# Nanobody substitutions against a DUF5615 family PIN-like protein

Target, the DUF5615 family PIN-like protein from Imperialibacter: MHCFLVDTQLPPLLSELLNERDFDSKHTATDFPNGQFLDDGSILNIAIEENRVVVTKDKDFKNNYLLRGAPPKVLFIQLGNSSNRELLNYFRKNLARIESLLDDGHYFITLGKDNIAAY

Starting nanobody, numbered sequentially along the chain: EVQLVESGGGTVQPGGSLRLSCEVSGTNFRLLETGWDRQAPGKQRELVATIDRYGWLEYADSVKGRFAISRDKDKNTVYLEMNNLKPEDTAVYYCDVLILDLRTRDWVTSWGQGTQVTVSS

Backbone model:
């Protein structure tokens, strides 16, 4: 079973969706004291300490992975200017595929409109 | 089943203001997100504004700074304050919801019958 940390730039409903599907997900803004003010370094430390996959659209987490590797694993969202409902529907449609890639041991997964890729 | 009742539409001059209301009622659901869509004649329905159960807000670029969505948890009512209205805001405005259906555990969208907003001089 995979644990997630959903970044402040993403809706808390995404974390609720993951928990409804029997994952263990937290959202930085709703599940941590002053979480909306956490910097990237603090988010990385939480993800490492709690063994959580970071779910984000912020390039800083991609750049950290390229420089330092996992931990943490990263689920990097590249859906452009999609609405929150479009994002939630994307996860509802693709969650089994995402889980399969994580089960296969991939550390960095990109979520695009037409392509899900693991590196 | 969820029921949505919109009100507050009408005709106003450019630069005017209106407040739309949507009462949400029913049983066997958890309200996840509420919002407003609009559809002008001959155009596609577009998202206007949403507010989720955590207070997360989303606005269409065309209404940012002019419209404000809010909710009254005690009345289970969602409001859209529309200020500095323009002729291009003329449309039927639909209250919508994203719910968790407690019987099926599915996330389901539902919307109301709509209320007309007309901005003309």
């Amino acid at each position: 079973m995979h644990c997630f940390l959903v970044d402040t730039q993403l809706p808390p409903l995404l974390s609720e969706l993951l928990n409804e599907r029997d994952f263990d997900s937290k959202h930085t803004a709703t599940d941590f004291p002053n979480g909306q003010f956490l910097d990237d370094g603090s988010i990385l430390n939480i993800a490492i300490e709690e063994n959580r996959v970071v779910v984000t659209k912020d390039k800083d987490f991609k750049n950290n992975y390229l420089l330092r590797g996992a931990p943490p694993k990263v689920l990097f969202i590249q859906l452009g200017n999609s609405s929150n409902r479009e994002l939630l529907n994307y996860f509802r449609k693709n969650l089994a595929r995402i889980e399969s890639l994580l089960d296969d041991g991939h550390y960095f997964i990109t979520l695009g409109k037409d392509n899900i890729a693991a590196y | 089943e969820v029921q949505l009742v919109e009100s507050g539409g009408g005709t106003v001059q450019p630069g005017g203001s209106l407040r739309l209301s949507c009462e949400v009622s029913g049983t066997n659901f958890r309200l996840l997100e509420t919002g407003w869509d609009r559809q002008a004649p001959g155009k596609q329905r577009e998202l206007v504004a949403t507010i989720d159960r955590y207070g997360w807000l989303e606005y269409a670029d065309s209404v940012k700074g002019r419209f404000a969505i809010s909710r009254d948890k005690d009345k289970n009512t969602v409001y859209l304050e529309m200020n500095n209205l323009k002729p291009e805001d003329t449309a039927v405005y639909y209250c919508d919801v994203l719910i968790l259906d407690l019987r099926t555990r599915d996330w389901v969208t539902s919307w109301g019958q709509g209320t007309q907003v007309t901005v003309s001089s």

All structures and outcomes here were computed, and none was measured experimentally.

## The target's P12, R85 and R92

E33Q+W56Y+L98D+W107G scored below the starting design, the first incumbent. W107 in CDR3 had lain across target L13, E16, L17, L88 and R92, whereas glycine only grazed R92. Y56 in CDR2 kept target P11 and P12 but lost Q9 and L10, and a salt bridge to target R85 passed from binder E33 to D98. Losing the broad W107 ring was a plausible cause, though not an isolated one.

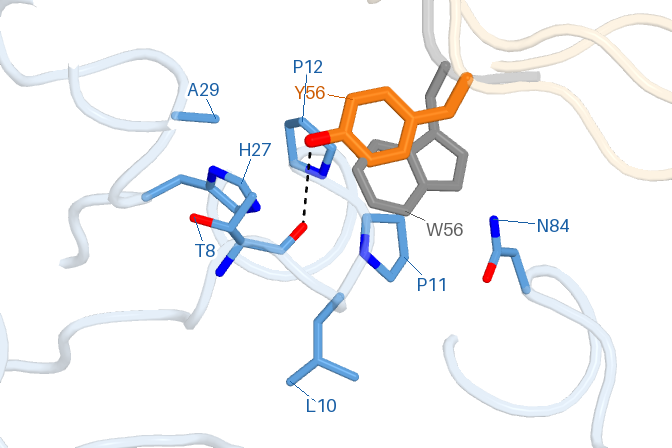
W56Y near target L10, P11 and P12, with the old side chain gray, the new one orange and target residues blue. Only one of the repeated predictions is pictured each time, with dashes for its possible hydrogen bonds; the text follows the consensus of the predictions, so the two can differ.

E33A+D96S came out ahead in the prediction and became the incumbent. E33 in CDR1 and D96 in CDR3 gave up their salt bridges to target R85, and their smaller replacements hardly reached the target. Binder framework residue D37 paired with R85 instead, suggesting that this arginine did not need its original partners.

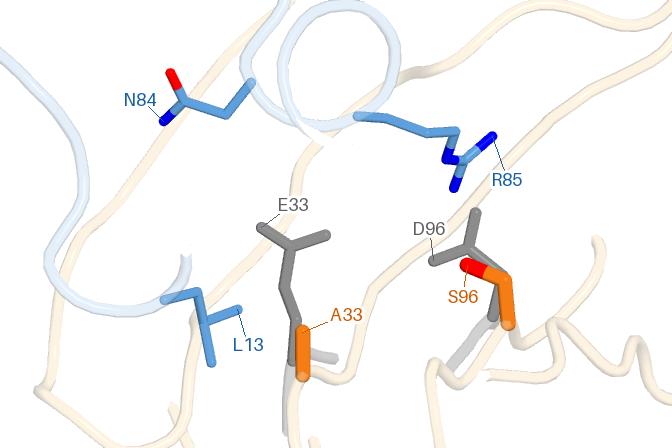
E33A+D96S near target L13, N84 and R85.

## CDR2 and CDR3 side chains

Y54M+W56K+E58H scored far below the incumbent, with no reliable binding pose. In CDR2, Y54 had rested against target P12 and L13 and hydrogen-bonded to E16, W56 had covered target Q9 through P12, and E58 had hydrogen-bonded to the target's N84 backbone. Changing them together probably removed too much of the loop's support.

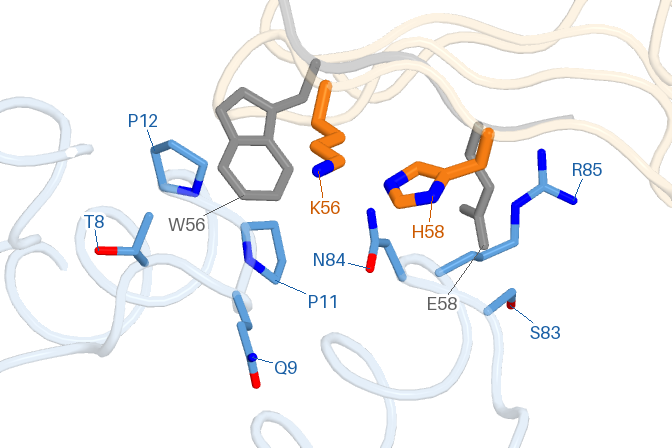
W56K+E58H laid onto the incumbent's pose, near target P11, P12, S83 and N84.

W56N+W107R underperformed badly in silico. The model could not place it with confidence, so its contacts were unknown. Polar side chains had replaced the rings lying against target P12 and L17, presumably sacrificing buried nonpolar surface.

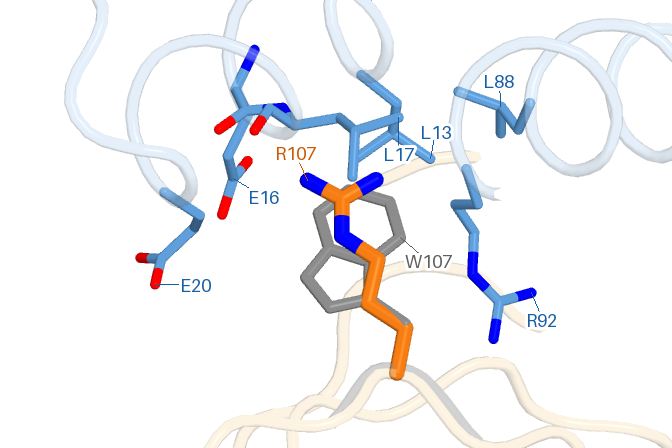
W107R laid onto the incumbent's pose, near target L13, L17 and R92.

T50P+Y54T+E58S+L100G was much less likely to bind, by the model, and its placement was uncertain. Binder T50 and L100 had only brushed the target, so likelier costs were the lost Y54 ring and a serine perhaps too short to reach target N84. Proline may also have distorted CDR2.

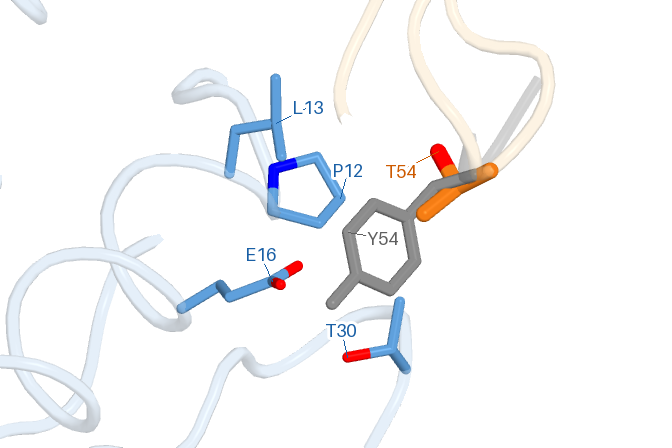
Y54T laid onto the incumbent's pose, near target P12, L13 and E16.

W56I+S96D+L100R outperformed the incumbent in silico and replaced it. I56 retained only target P12 from the tryptophan's footprint, while D96 restored a salt bridge to target R85. Where L100 had scarcely met target E20, R100 lay against it and formed a salt bridge. Binder R105 lost its own bridge to E20, and binder W107 gained contact there. The new charge pairs may have driven the gain, and a large ring at position 56 was dispensable in this combination.

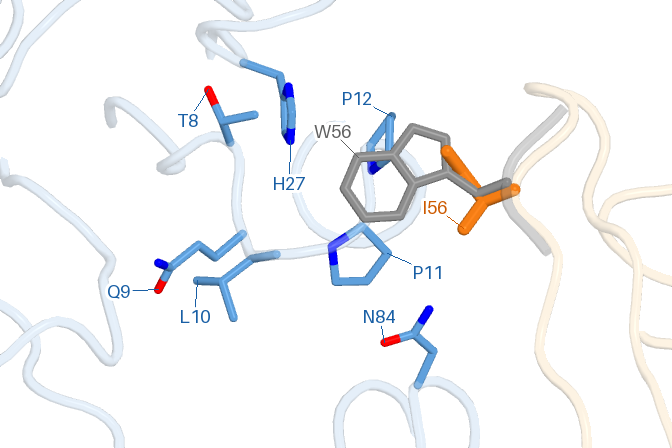
W56I near target Q9, L10, P11 and P12.

## Charges facing target E16, E20 and R85

D96R+L98Y+R100T fell far behind in the prediction and gave no trustworthy pose. It put a positive charge where D96 had paired with target R85, removed the charge facing target E20, and enlarged the binder's lightly engaged L98. Repulsion and lost salt bridges offered a reasonable explanation.

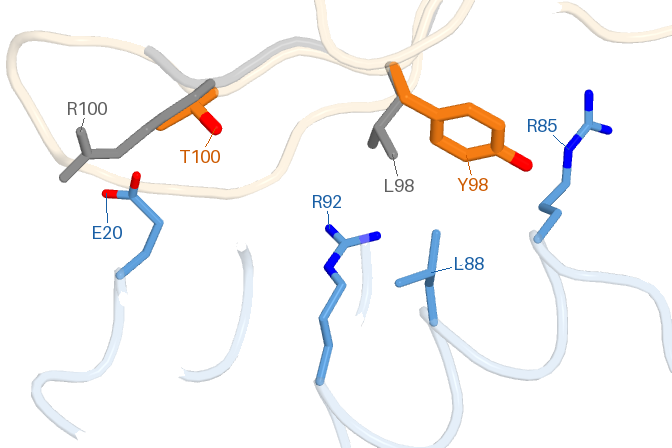
R100T+L98Y laid onto the incumbent's pose, near target E20, L88 and R92.

N28G+R30K+A33E+R100K scored about level with the incumbent and was not carried forward. K100 preserved the contacts with target E20, while K30 in CDR1 kept a salt bridge to target E16 but lost the one to E20. Binder E33 took over the pairing with target R85 from binder D37, apparently an even trade. Binder position 28 made no consistent contact before or after.

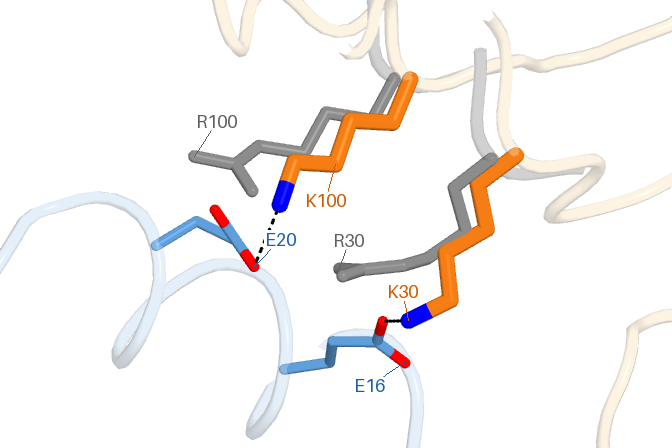
R30K+R100K near target E16 and E20.

## Around target P12 and L13

Y54F+I56N+E58S+D96W was far inferior by the score and could not be placed reliably. It made the side chain at target P12 polar through I56N, shortened the partner of target N84, and swapped an acid at target R85 for a bulky ring. The effect of removing the Y54 hydroxyl could not be separated from these changes.

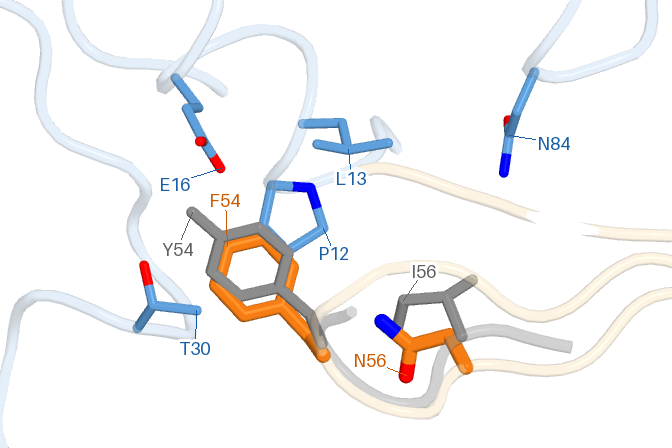
Y54F+I56N laid onto the incumbent's pose, near target P12, L13 and N84.

L32P+Y54S+L98G+V108M scored far lower than the incumbent, leaving its pose unresolved. L32 in CDR1 and Y54 had both leaned against target L13, whereas L98 and V108 in CDR3 had been peripheral. Uncovering L13 may have mattered, as may the backbone effects of proline and glycine.

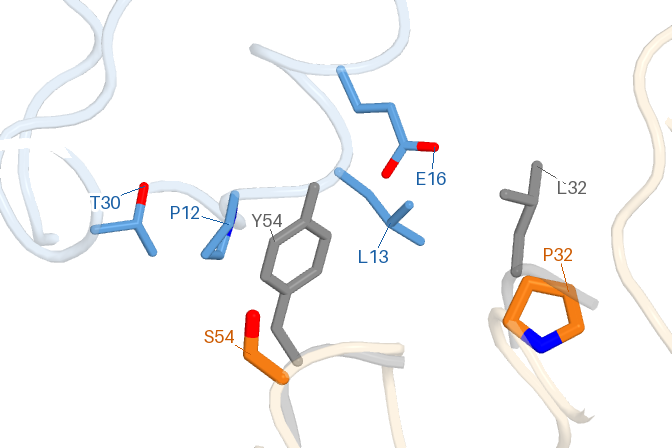
Y54S+L32P laid onto the incumbent's pose, near target P12 and L13.

R30K+Y54F+D96N+R100K scored above the incumbent and took its place. F54 stayed against target P12 and L13 but lost the tyrosine's contacts with E16 and T30, including the hydrogen bond to E16. N96 held target R85 by a hydrogen bond instead of a salt bridge, and K30 and K100 paired with target E16 and E20, respectively. Binder R53 and W107 lost some packing, so the contacts did not readily explain the gain. Both lysines had appeared in the level variant, which pointed tentatively to Y54F or D96N.

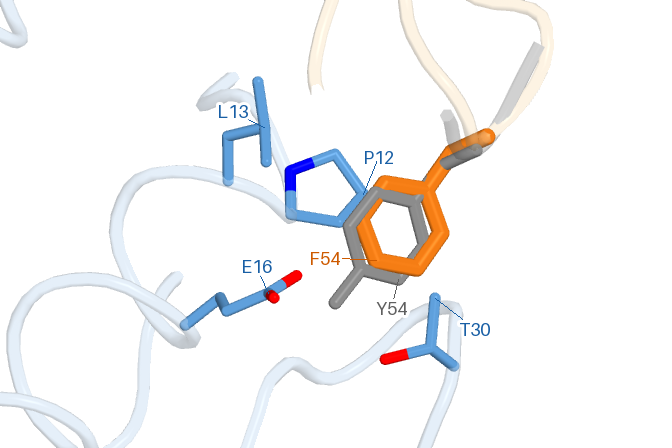
Y54F near target P12, L13, E16 and T30.

A33L+D52V+L98I+R105Y came out far behind in the prediction, without a dependable pose. Of the replaced residues, only D52 in CDR2 had made close contact, with target L13. Disturbing it or crowding binder position 33 could have been responsible, but the contacts gave little guidance.

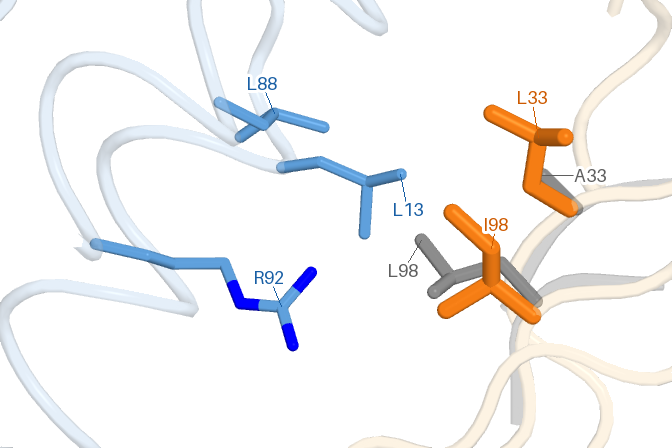
A33L+L98I laid onto the incumbent's pose, near target L13, L88 and R92.

L32Y+F54H was far less likely to bind, by the model, which found no convincing placement. Both original residues had given target L13 nonpolar neighbours. Tyrosine may have been too large there, or histidine too polar.

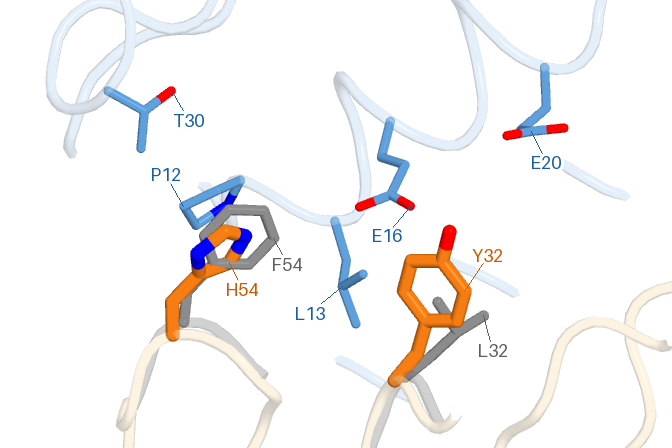
F54H+L32Y laid onto the incumbent's pose, near target P12, L13 and E16.

F54Y+E58Q+W107H underperformed heavily in silico, and its contacts could not be assigned. Tyrosine had served at position 54 in earlier incumbents, so suspicion fell on the other substitutions. Glutamine removed the charge from the partner of target N84, and histidine offered less surface than tryptophan to target E16, L17 and E20.

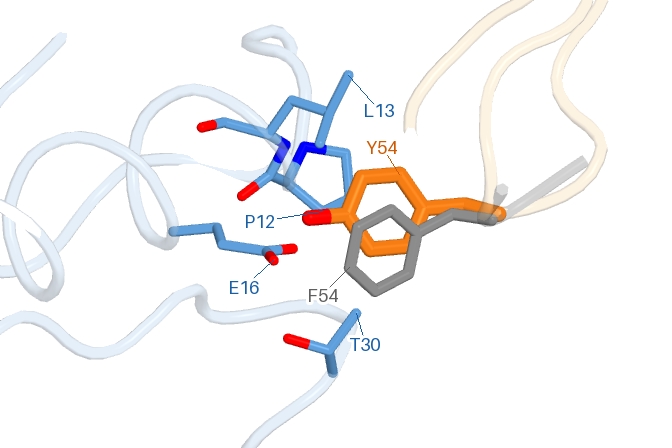
F54Y laid onto the incumbent's pose, near target P12, L13 and E16.

L32Y+F54L+N96T+R105K scored far below the incumbent, with an uncertain pose. Position 54 stayed nonpolar but lost its ring, and tyrosine again replaced the leucine beside target L13. Either could have spoiled the fit, and threonine might not have reached target R85. Binder R105 had only skimmed target E20.

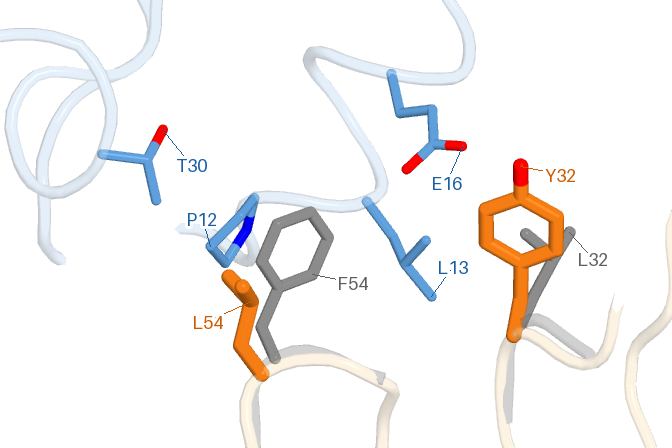
F54L+L32Y laid onto the incumbent's pose, near target P12 and L13.

F54I+E58S+N96Q was greatly inferior by the score and yielded no credible complex. A branched side chain replaced the flat ring at target P12 and L13, while the partners of target N84 and R85 changed length. Both packing and hydrogen-bond geometry may have suffered.

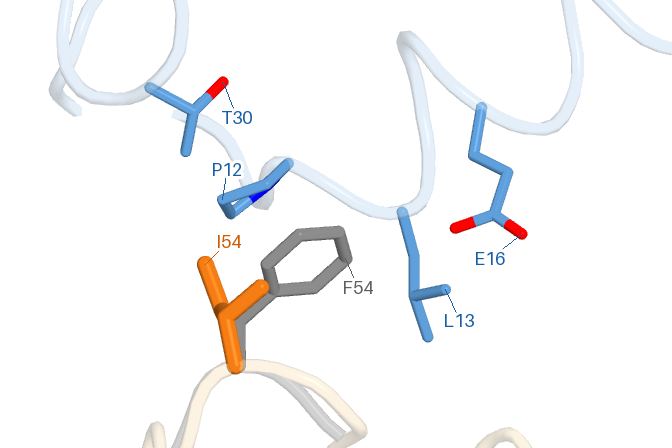
F54I laid onto the incumbent's pose, near target P12, L13 and T30.

## The whole interface

The best design carried R30K+E33A+Y54F+W56I+D96N+L100K relative to the start. It scored far above the starting nanobody, and its interface was predicted with confidence.

Final sequence: EVQLVESGGGTVQPGGSLRLSCEVSGTNFKLLATGWDRQAPGKQRELVATIDRFGILEYADSVKGRFAISRDKDKNTVYLEMNNLKPEDTAVYYCNVLIKDLRTRDWVTSWGQGTQVTVSS

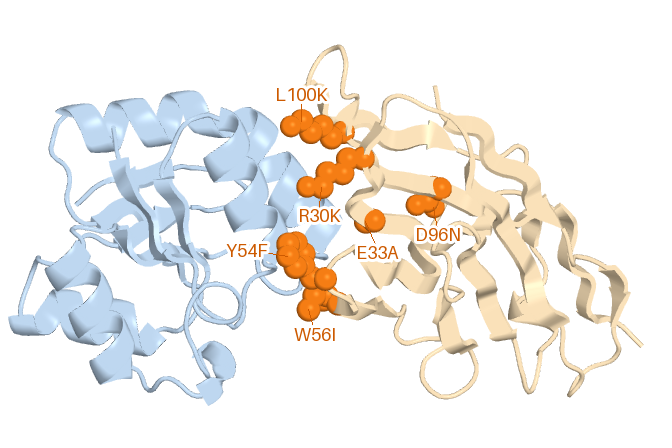
The final complex, with the target pale blue, the binder pale orange and side chains that differ from the start as orange spheres.

The predictions favored nonpolar cover for target P12 and L13, supplied by binder L32, phenylalanine or tyrosine at 54, and a hydrophobic residue at 56, where isoleucine sufficed. Binder D52 also lay against L13. They favored keeping binder W107 against target E16, L17 and E20, with its backbone hydrogen-bonded to R92, and binder E58 against target S83 and N84.

Around these contacts, the preferred design set positive side chains against the target's acids: K30 and R53 at target E16, and K100 at target E20. Target R85 was served by binder D37 and a neutral N96, with a small alanine at binder position 33.

The predictions disfavored every variant that replaced binder L32, E58 or W107, put anything but phenylalanine or tyrosine at 54, introduced lysine or asparagine at 56, or placed arginine or tryptophan at 96. These substitutions always came with others, so their individual costs remained inferences.